The target was a protein adenylyltransferase from Microbacteriaceae.

Target sequence: MSVDDKYTYPGSGGVLINAAGIRDHAQLDEAMNDVASVVLAKIYTEPAPERLDLEYLRGIHVRMFGDLLPGIAGRIRDVDVQATGTGIPYCRPDFIEVNLDTLFRKLEREDYLTGLDPDTFTERLADRWGELSAIHPWRDGNTRSQSMFVAALAQRAGHPIDWASVDVDELRHHRLQAVVAPTAPSPCTSERT

Starting minibinder: MDEIIEVFVKQFLSLFRKGKNSKEQEKKLDEYIKRLKKKNLSPKVLKIIVEILQIIFKFFNMD

In silico complex, binder last:
Amino acid sequence: MSVDDKYTYPGSGGVLINAAGIRDHAQLDEAMNDVASVVLAKIYTEPAPERLDLEYLRGIHVRMFGDLLPGIAGRIRDVDVQATGTGIPYCRPDFIEVNLDTLFRKLEREDYLTGLDPDTFTERLADRWGELSAIHPWRDGNTRSQSMFVAALAQRAGHPIDWASVDVDELRHHRLQAVVAPTAPSPCTSERT
Amino acid sequence: MDEIIEVFVKQFLSLFRKGKNSKEQEKKLDEYIKRLKKKNLSPKVLKIIVEILQIIFKFFNMD
């Protein structure tokens, strides 16, 4: 059950304020899926981006949700958010920007995962996707927008994702492990190395 | 090309909403893909549409 905050209708149990005036969780999620799916289809047929950077990731979120969720689209969140139904917090807001910078610099140093054999690519992509998931920069719509960024990254690297073979439950588990790694400093919870 | 892809995506979304659970939704996806394969779409266009539908199916219930 989601918690109300300054982005939700008061007393709604976590329904985000939205341009359609939807007050039901299931109806809002349906609307979000509809707008994201249309934008996904457009982006998927567009030329590859020149830069796979934070602004490209933000641009995906703005395109998906700018009309329906104008209060959150493209805005790095300033409230704590937890993985749904777990009580496990994502990156604290104060650390989101620095962790995004660290992640994108890492991608740049790795030349956006090009030149890797398929097994190494898969391991590196899973790690980078998990790091992005743990950061969770938007108030909502993180997975839908991140999947498009990851698709573009995989295509540039020469290892396009076979989405039919993706195990959603396994991916969700890996993303959760990235948030709760017990001994390794996470970019969101460690003061320093 | 993106307009025709949008038409197929919107058709699928309508069918997908009628599914009551994940298993029924997966069955509707499989049935829709079979119908798409019977249309005279180029292999390239068909592949793009199927990939888009798979992404939508995988991420409908995330965050």
């Amino acid at each position: 059950m989601s918690v109300d905050d300054k982005y939700t209708y008061p007393g709604s149990g976590g329904v985000l304020i939205n341009a359609a005036g939807i007050r039901d969780h299931a109806q809002l999620d349906e609307a979000m899926n509809d707008v994201a799916s249309v934008v996904l289809a457009k982006i998927y047929t567009e030329p590859a981006p020149e830069r796979l950077d934070l602004e490209y990731l933000r641009g995906i979120h703005v395109r998906m949700f700018g009309d329906l969720l104008p209060g959150i689209a493209g805005r790095i969140r300033d409230v704590d958010v937890q993985a749904t139904g777990t009580g496990i917090p994502y990156c604290r807001p104060d650390f989101i920007e620095v962790n995004l910078d660290t992640l994108f610099r890492k991608l740049e140093r790795e030349d956006y995962l090009t030149g890797l054999d398929p097994d190494t690519f898969t391991e590196r992509l899973a790690d980078r996707w998990g790091e992005l998931s743990a950061i969770h920069p938007w108030r909502d719509g993180n997975t839908r927008s991140q999947s498009m960024f990851v698709a573009a990254l995989a295509q540039r690297a020469g290892h396009p994702i076979d989405w039919a073979s993706v195990d959603v439950d396994e991916l969700r588990h890996h993303r959760l492990q990235a948030v709760v790694a017990p001994t390794a400093p996470s970019p969101c919870t460690s003061e320093r190395t | 090309m993106d307009e025709i892809i949008e038409v197929f995506v919107k058709q699928f979304l309508s069918l997908f909403r009628k599914g009551k659970n994940s298993k029924e939704q997966e069955k509707k996806l499989d049935e829709y893909i079979k119908r798409l394969k019977k249309k005279n779409l180029s292999p390239k266009v068909l592949k793009i549409i199927v990939e888009i539908l798979q992404i939508i199916f995988k991420f409908f219930n995330m965050d």

Every structure and effect described here came from a model's prediction of the interface, and nothing was measured.

The first mutant, p.Arg17Tyr/p.Lys58Tyr, was about as likely to bind, by the model, as the starting design, which remained the template. In a binder loop, Tyr17 traded arginine's salt bridge with target Asp34 for a hydrogen bond to target Asn33. On binder helix 3, Tyr58 still touched target Val168 but lacked lysine's hydrogen bonds to the backbone of Ala164 and Val166. Binder Gln54 picked up the Ala164 bond, so gains and losses may have cancelled.

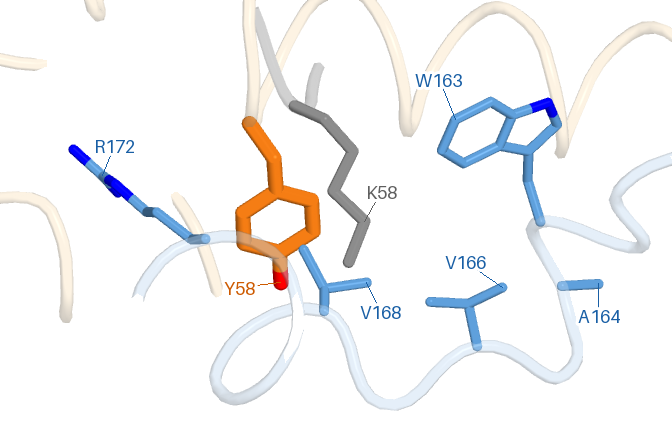
The change p.Lys58Tyr near target Ala164, Val166 and Val168, with the old side chain in gray, the new one in orange and target residues in blue. Dashes in these pictures mark polar contacts in a single prediction; only those that persist from model to model count as bonds in the text.

Next came p.Ile55Val/p.Met62Trp, which the calculation disfavored. Both positions lay on helix 3. The shorter Val55 still reached target Leu40 and Trp163, but no longer Tyr44. Met62 had rested against target Thr143, Val168 and Arg172, whereas the rigid tryptophan only grazed Arg172. Either loss of packing could have been responsible.

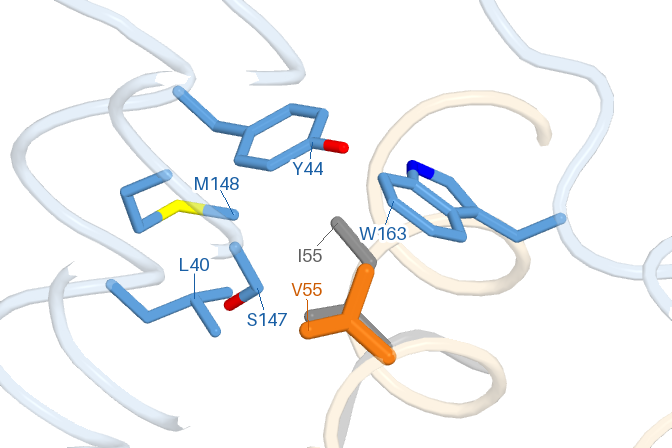
The change p.Ile55Val beside target Leu40, Tyr44 and Trp163.

With p.Arg17Gln/p.Lys58Asp, the result was a predicted loss. Neutral Gln17 gave up the salt bridge to target Asp34 and found no lasting partner. Asp58 lay against target Trp163 and Val168, but a carboxylate cannot donate hydrogen bonds to backbone carbonyls as lysine can. Tyrosines at these positions had been tolerated, so the trouble was perhaps that too little replaced the lost bonds.

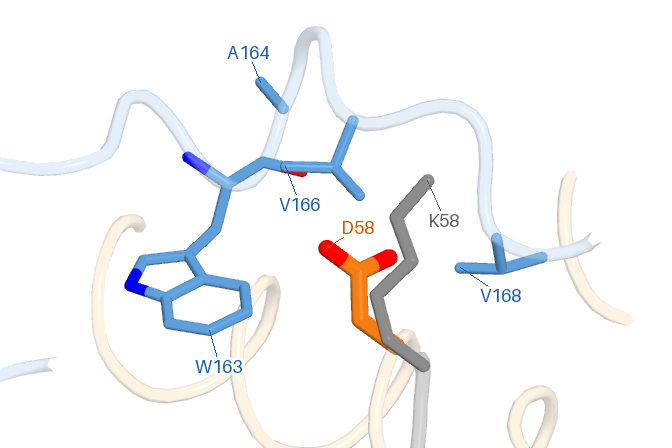
The change p.Lys58Asp among target Trp163, Ala164, Val166 and Val168.

The single change p.Ile52Tyr made the binder far less likely to bind, by the model. From helix 3, Ile52 had nestled against Leu40, Ala41 and Tyr44 on a target helix. With tyrosine, the binder could not be placed reliably. A large ring with a polar tip probably did not fit this close, hydrophobic contact.

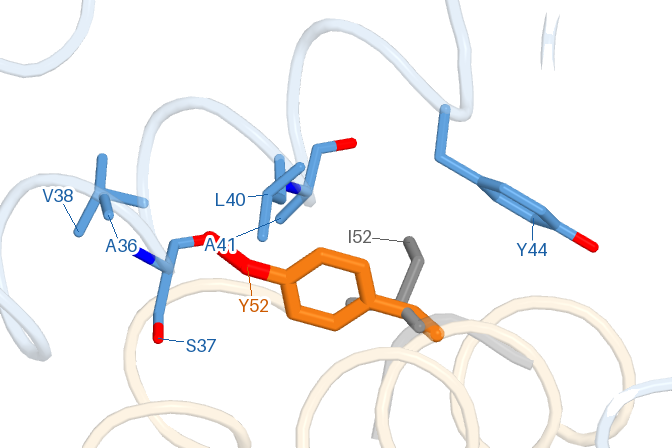
The change p.Ile52Tyr facing target Leu40, Ala41 and Tyr44.

The calculation strongly disfavored p.Glu6Gln/p.Ile52Trp, and no trustworthy complex emerged. Glu6, on binder helix 1, had leaned on target Lys42, and glutamine kept its size while removing its charge. Tryptophan put even more bulk at position 52. Given the tyrosine result, crowding there was the likelier cause, although the two changes were not separated.

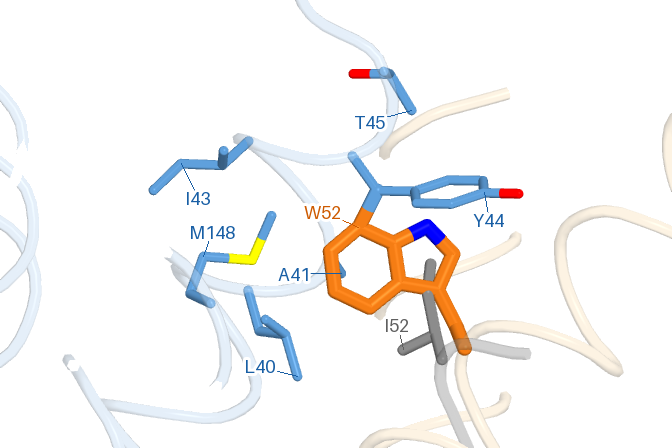
The change p.Ile52Trp near target Leu40, Ala41 and Tyr44.

For p.Glu51Val/p.Ile56His, both on helix 3, the predicted loss was large. Glu51 had touched target Tyr44 and hydrogen-bonded to it, and valine's side chain cannot form such a bond. Ile56 had sat against target Ser37, where histidine introduced a polar ring. The binder's position became too uncertain to show which change mattered.

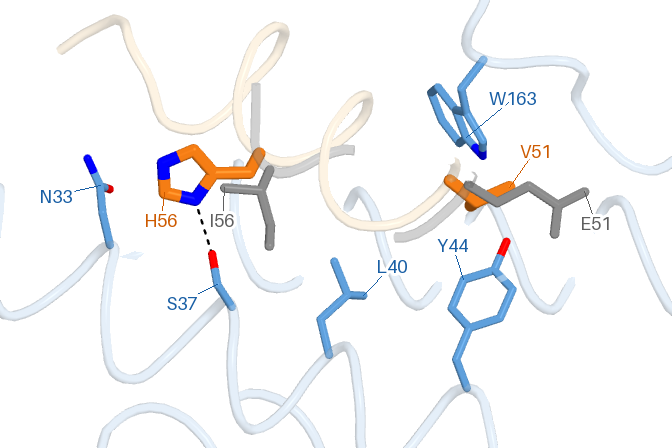
The changes p.Glu51Val and p.Ile56His, with target Ser37, Leu40 and Tyr44.

The change p.Phe59Met brought a predicted gain and gave a new template. Phe59, on helix 3, had contacted target Trp129, Ser147, Trp163 and Leu171, while methionine lay against Leu40 and Arg144. Nearby, binder Ile56 reached target Leu40, and binder Asn61 met target Val168 and bonded through the backbone with Arg172. The flexible side chain may have let the helix settle more comfortably, even though the ring had looked well packed.

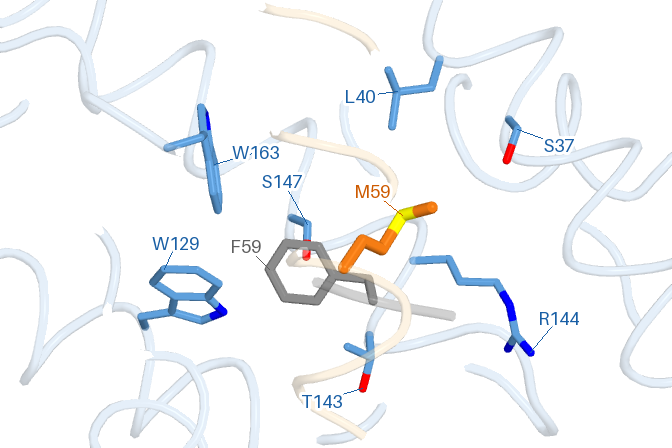
The change p.Phe59Met amid target Leu40, Trp129, Arg144, Ser147 and Trp163.

On that template, p.Glu6Asp/p.Leu13Phe was expected to hurt badly. These helix 1 positions faced a single target helix, with Glu6 now against Val38 and Leu13 against Asp34 and Ser37. Aspartate shortened the reach of one, and phenylalanine added bulk to the other. Either might have unseated helix 1, but the model offered no dependable arrangement to inspect.

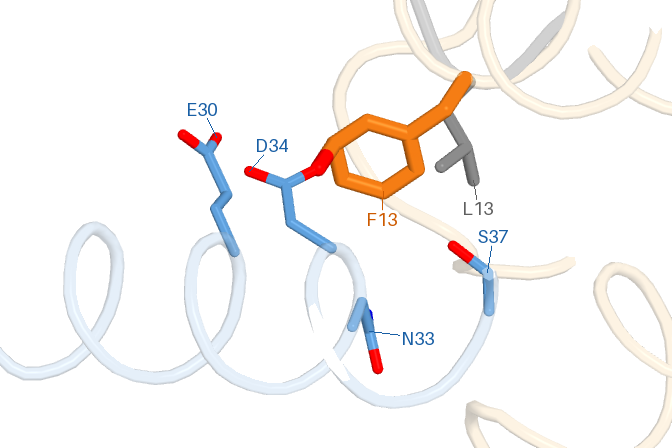
The change p.Leu13Phe opposite target Asp34 and Ser37.

The mutant p.Phe60Trp/p.Asp63Thr was more likely to bind, by the model, and became the template. On helix 3, Trp60 kept phenylalanine's contact with target Asn33 and added a hydrogen bond to Ser37, something the indole NH makes possible. At the binder's C terminus, Thr63 gave up aspartate's hydrogen bond to target Thr143 and rested on Arg144. Binder Met59 also gained contact with target Ala36 and Ser147. The new bond was an appealing explanation, but the credit belonged to the pair.

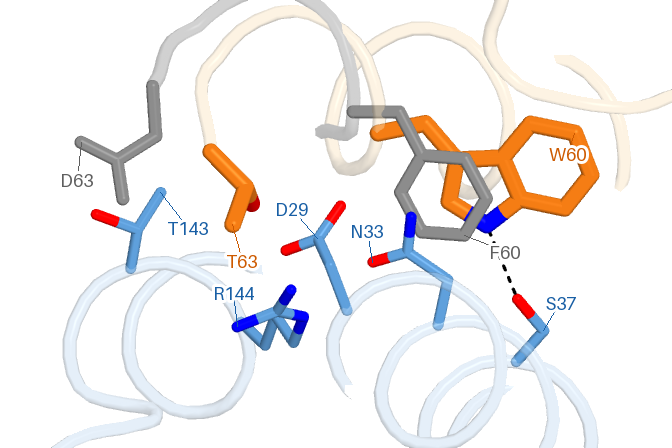
The changes p.Asp63Thr and p.Phe60Trp near target Asn33, Ser37, Thr143 and Arg144.

Changing the terminal residue again, with p.Thr63Ile, produced a predicted loss. Isoleucine touched target Thr143 as well as Arg144, while binder Met59 shifted from target Ala36 and Ser147 toward Leu40. The contacts gave no clear reason, though a small, neutral, polar residue may have suited this end better than a purely hydrophobic one.

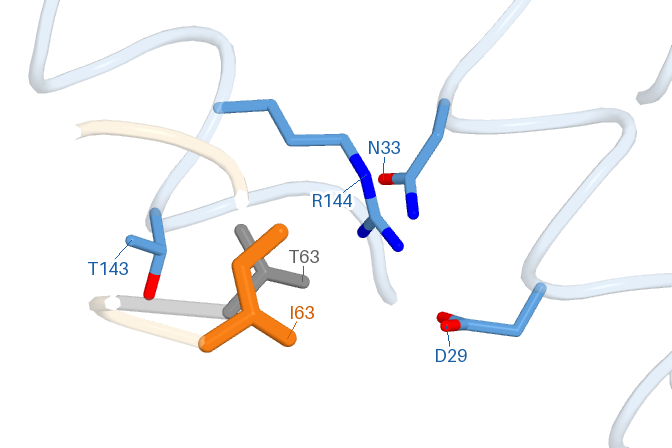
The change p.Thr63Ile beside target Thr143 and Arg144.

The model rated p.Ile5Val/p.Arg17Tyr less likely to bind than the template. On helix 1, Ile5 had only brushed target Thr45, and valine only brushed Ala41. Arg17 by now formed its salt bridge with target Glu30, and tyrosine replaced this with a hydrogen bond to that residue's backbone. The lost charge pair may have mattered, but Tyr17 had appeared in the first mutant with no net cost, so the blame was uncertain.

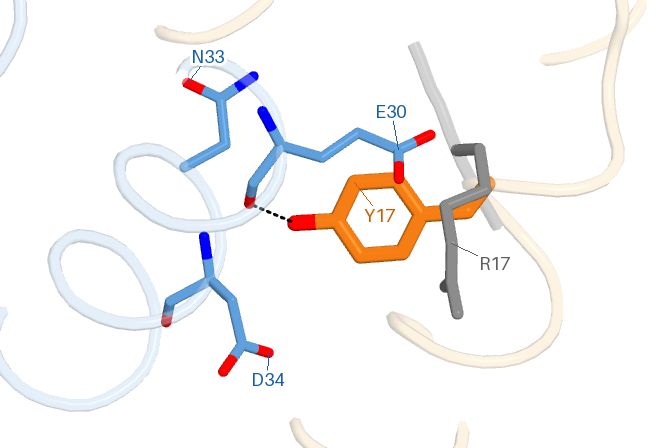
The change p.Arg17Tyr near target Glu30, Asn33 and Asp34.

The pair p.Gln54Gly/p.Asn61Gly was disfavored by the calculation. Gln54 had covered target Trp163 and Ala164, and Asn61 had met target Val168 and bonded through the backbone with Arg172. The glycines scarcely touched the target. Glycine also tends to destabilize helices, so helix 3 may have lost both surface and rigidity.

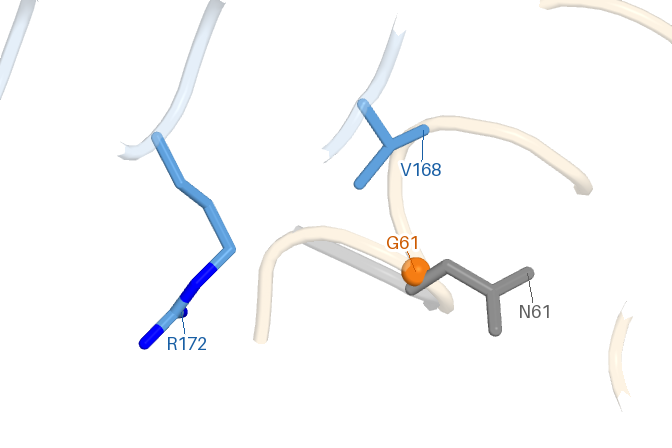
The change p.Asn61Gly next to target Val168 and Arg172.

Two earlier changes were combined in p.Leu13Phe/p.Ile55Val, for a large predicted loss. Phe13 spread from target Ser37 onto Asp34 and Val38, but binder Val9 lost its hold on target Ala41, as though the ring had displaced helix 1. Val55 again fell short of target Tyr44. Each change had now appeared in two disfavored mutants, though never alone.

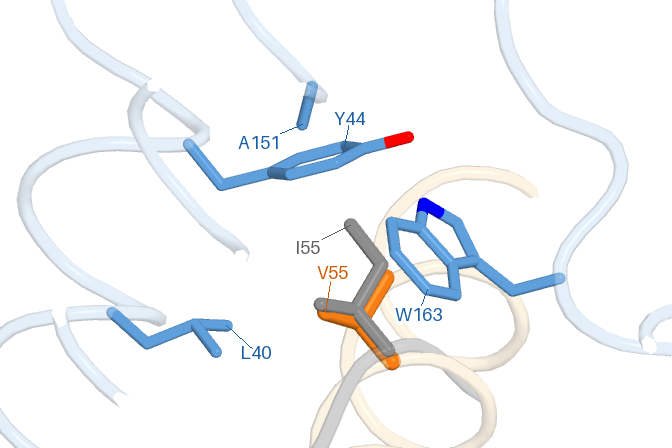
The change p.Ile55Val with target Leu40, Tyr44, Ala151 and Trp163.

Then p.Lys18Glu/p.Glu51Met was expected to hurt. In the binder loop, Lys18 had lightly touched target Asp29 and Asn33. Glutamate made no steady contact, and its neighbor Arg17 lost the salt bridge to target Glu30, possibly because this acidic patch repelled the added negative charge. Met51 lay against target Tyr44 and Trp163 but gave up glutamate's hydrogen bond to Tyr44.

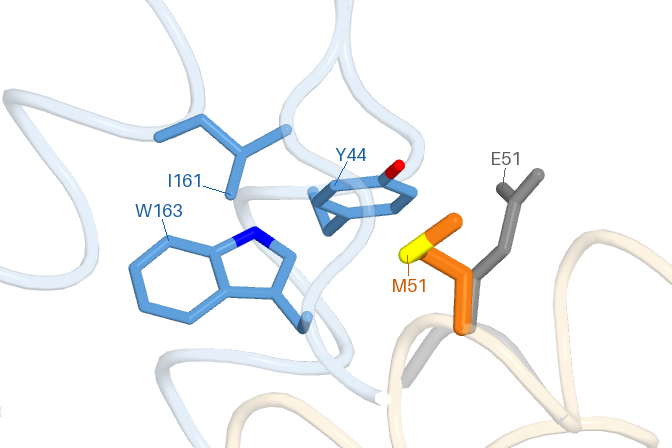
The change p.Glu51Met beside target Tyr44 and Trp163.

The calculation disfavored p.Met59Leu. Methionine had stretched across target Ala36, Arg144 and Ser147, whereas leucine retained only Ser147, and binder Trp60 lost its hydrogen bond to target Ser37. Since methionine had also outperformed phenylalanine, the site seemed to prefer a slender, flexible chain to a branched or aromatic one.

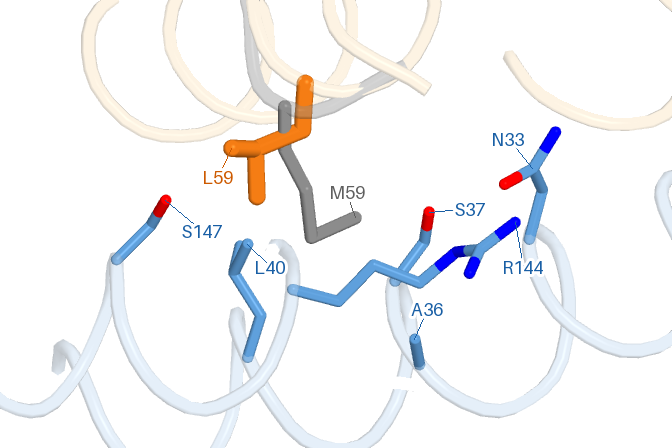
The change p.Met59Leu among target Ala36, Ser37, Arg144 and Ser147.

The mutant p.Ile52Met/p.Lys58Gln was much less likely to bind, by the model. Met52 kept isoleucine's contacts with target Ala41 and Tyr44 and added Leu40. Gln58 still bonded to the backbone of target Trp163 and Val166, but lost the bond to Ala164 and the contact with Val168. Binder Trp60 also let go of target Ser37. These modest shifts did not readily explain so large an effect, although every replacement for Ile52 had now accompanied a steep decline.

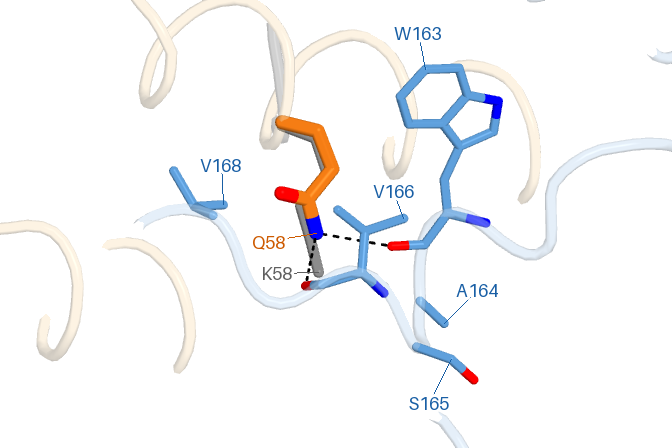
The change p.Lys58Gln along target Trp163, Ala164, Val166 and Val168.

With p.Glu6Leu/p.Ile55His there was a predicted gain, and this mutant became the template. Glu6 had no steady partner by this stage, whereas Leu6 settled on target Ala41 and Lys42, and binder Asp2 and Ile5 came to rest on target Thr45. His55 kept isoleucine's contacts with target Leu40, Tyr44 and Trp163, extended to Ser147 and Met148, and hydrogen-bonded to Tyr44, Ser147 and Trp163. Binder Glu51 lost its own bond to Tyr44. The pocket apparently offered polar partners that an aliphatic side chain could not use, though better seating of helix 1 could equally have driven the gain.

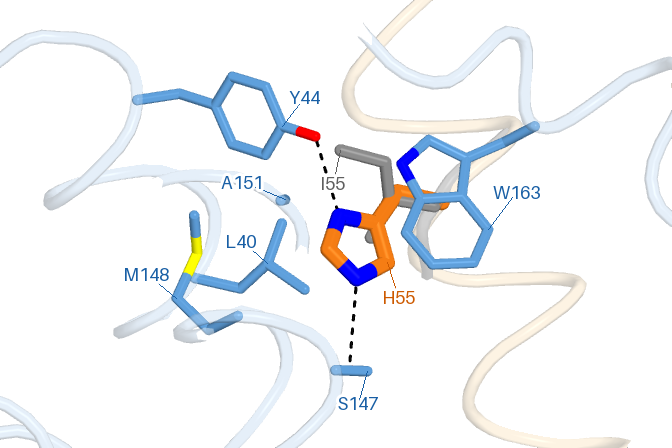
The change p.Ile55His amid target Leu40, Tyr44, Ser147, Met148 and Trp163.

The change p.Met59Asp was strongly disfavored by the calculation, which could no longer position the binder with confidence. Methionine had lain against target Ala36, Leu40 and Arg144. Although the arginine might have seemed a partner for aspartate, a short, charged side chain would probably be costly to bury beside those hydrophobic residues.

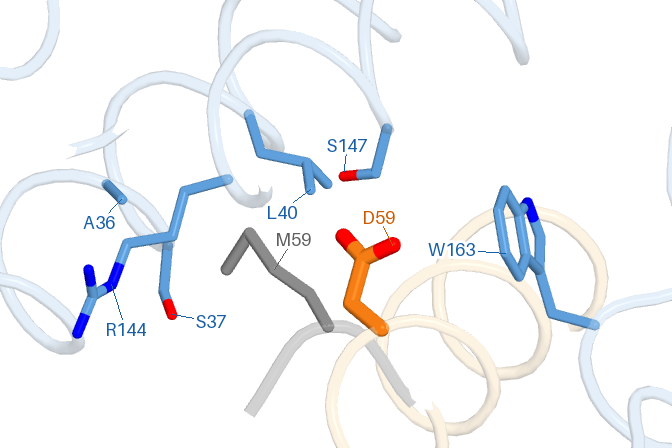
The change p.Met59Asp, laid onto the template's pose, near target Ala36, Leu40 and Arg144.

The best design overall carried p.Glu6Leu/p.Ile55His/p.Phe59Met/p.Phe60Trp/p.Asp63Thr. It was far more likely to bind, by the model, than the starting design, and its interface was predicted with confidence.

Final minibinder: MDEIILVFVKQFLSLFRKGKNSKEQEKKLDEYIKRLKKKNLSPKVLKIIVEILQHIFKMWNMT

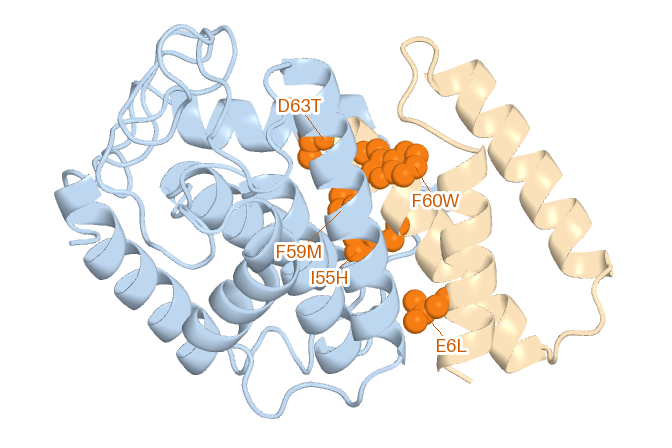
The final complex, with the target in pale blue, the binder in pale orange and side chains that differ from the start as orange spheres.

For this target, the predictions favored an interface carried mainly by binder helix 3. Position 52 called for a compact isoleucine against target Ala41 and Tyr44, and position 59 for a flexible methionine between target Ala36, Leu40 and Arg144. These were the clearest preferences, since both positions were changed alone. Paired changes supported rings that can both pack and hydrogen-bond: His55 among target Tyr44, Ser147 and Trp163, and Trp60 beside target Asn33 and Ser37. Around them, the favored design kept hydrophobic Ile56 and Met62, Lys58 bonding to the target backbone from Trp163 to Val166, and a small, polar Thr63. Helix 1 added aliphatic packing through Leu6, Val9 and Leu13, and Arg17 supplied a positive charge opposite target Glu30.

The predictions argued against aromatic bulk at binder position 52, aspartate or leucine at 59, and isoleucine at 63. Less certainly, because the changes came in pairs, they also discouraged phenylalanine at 13, valine at 55, glycines in helix 3 and a negative charge in the loop facing target Asp29 and Glu30.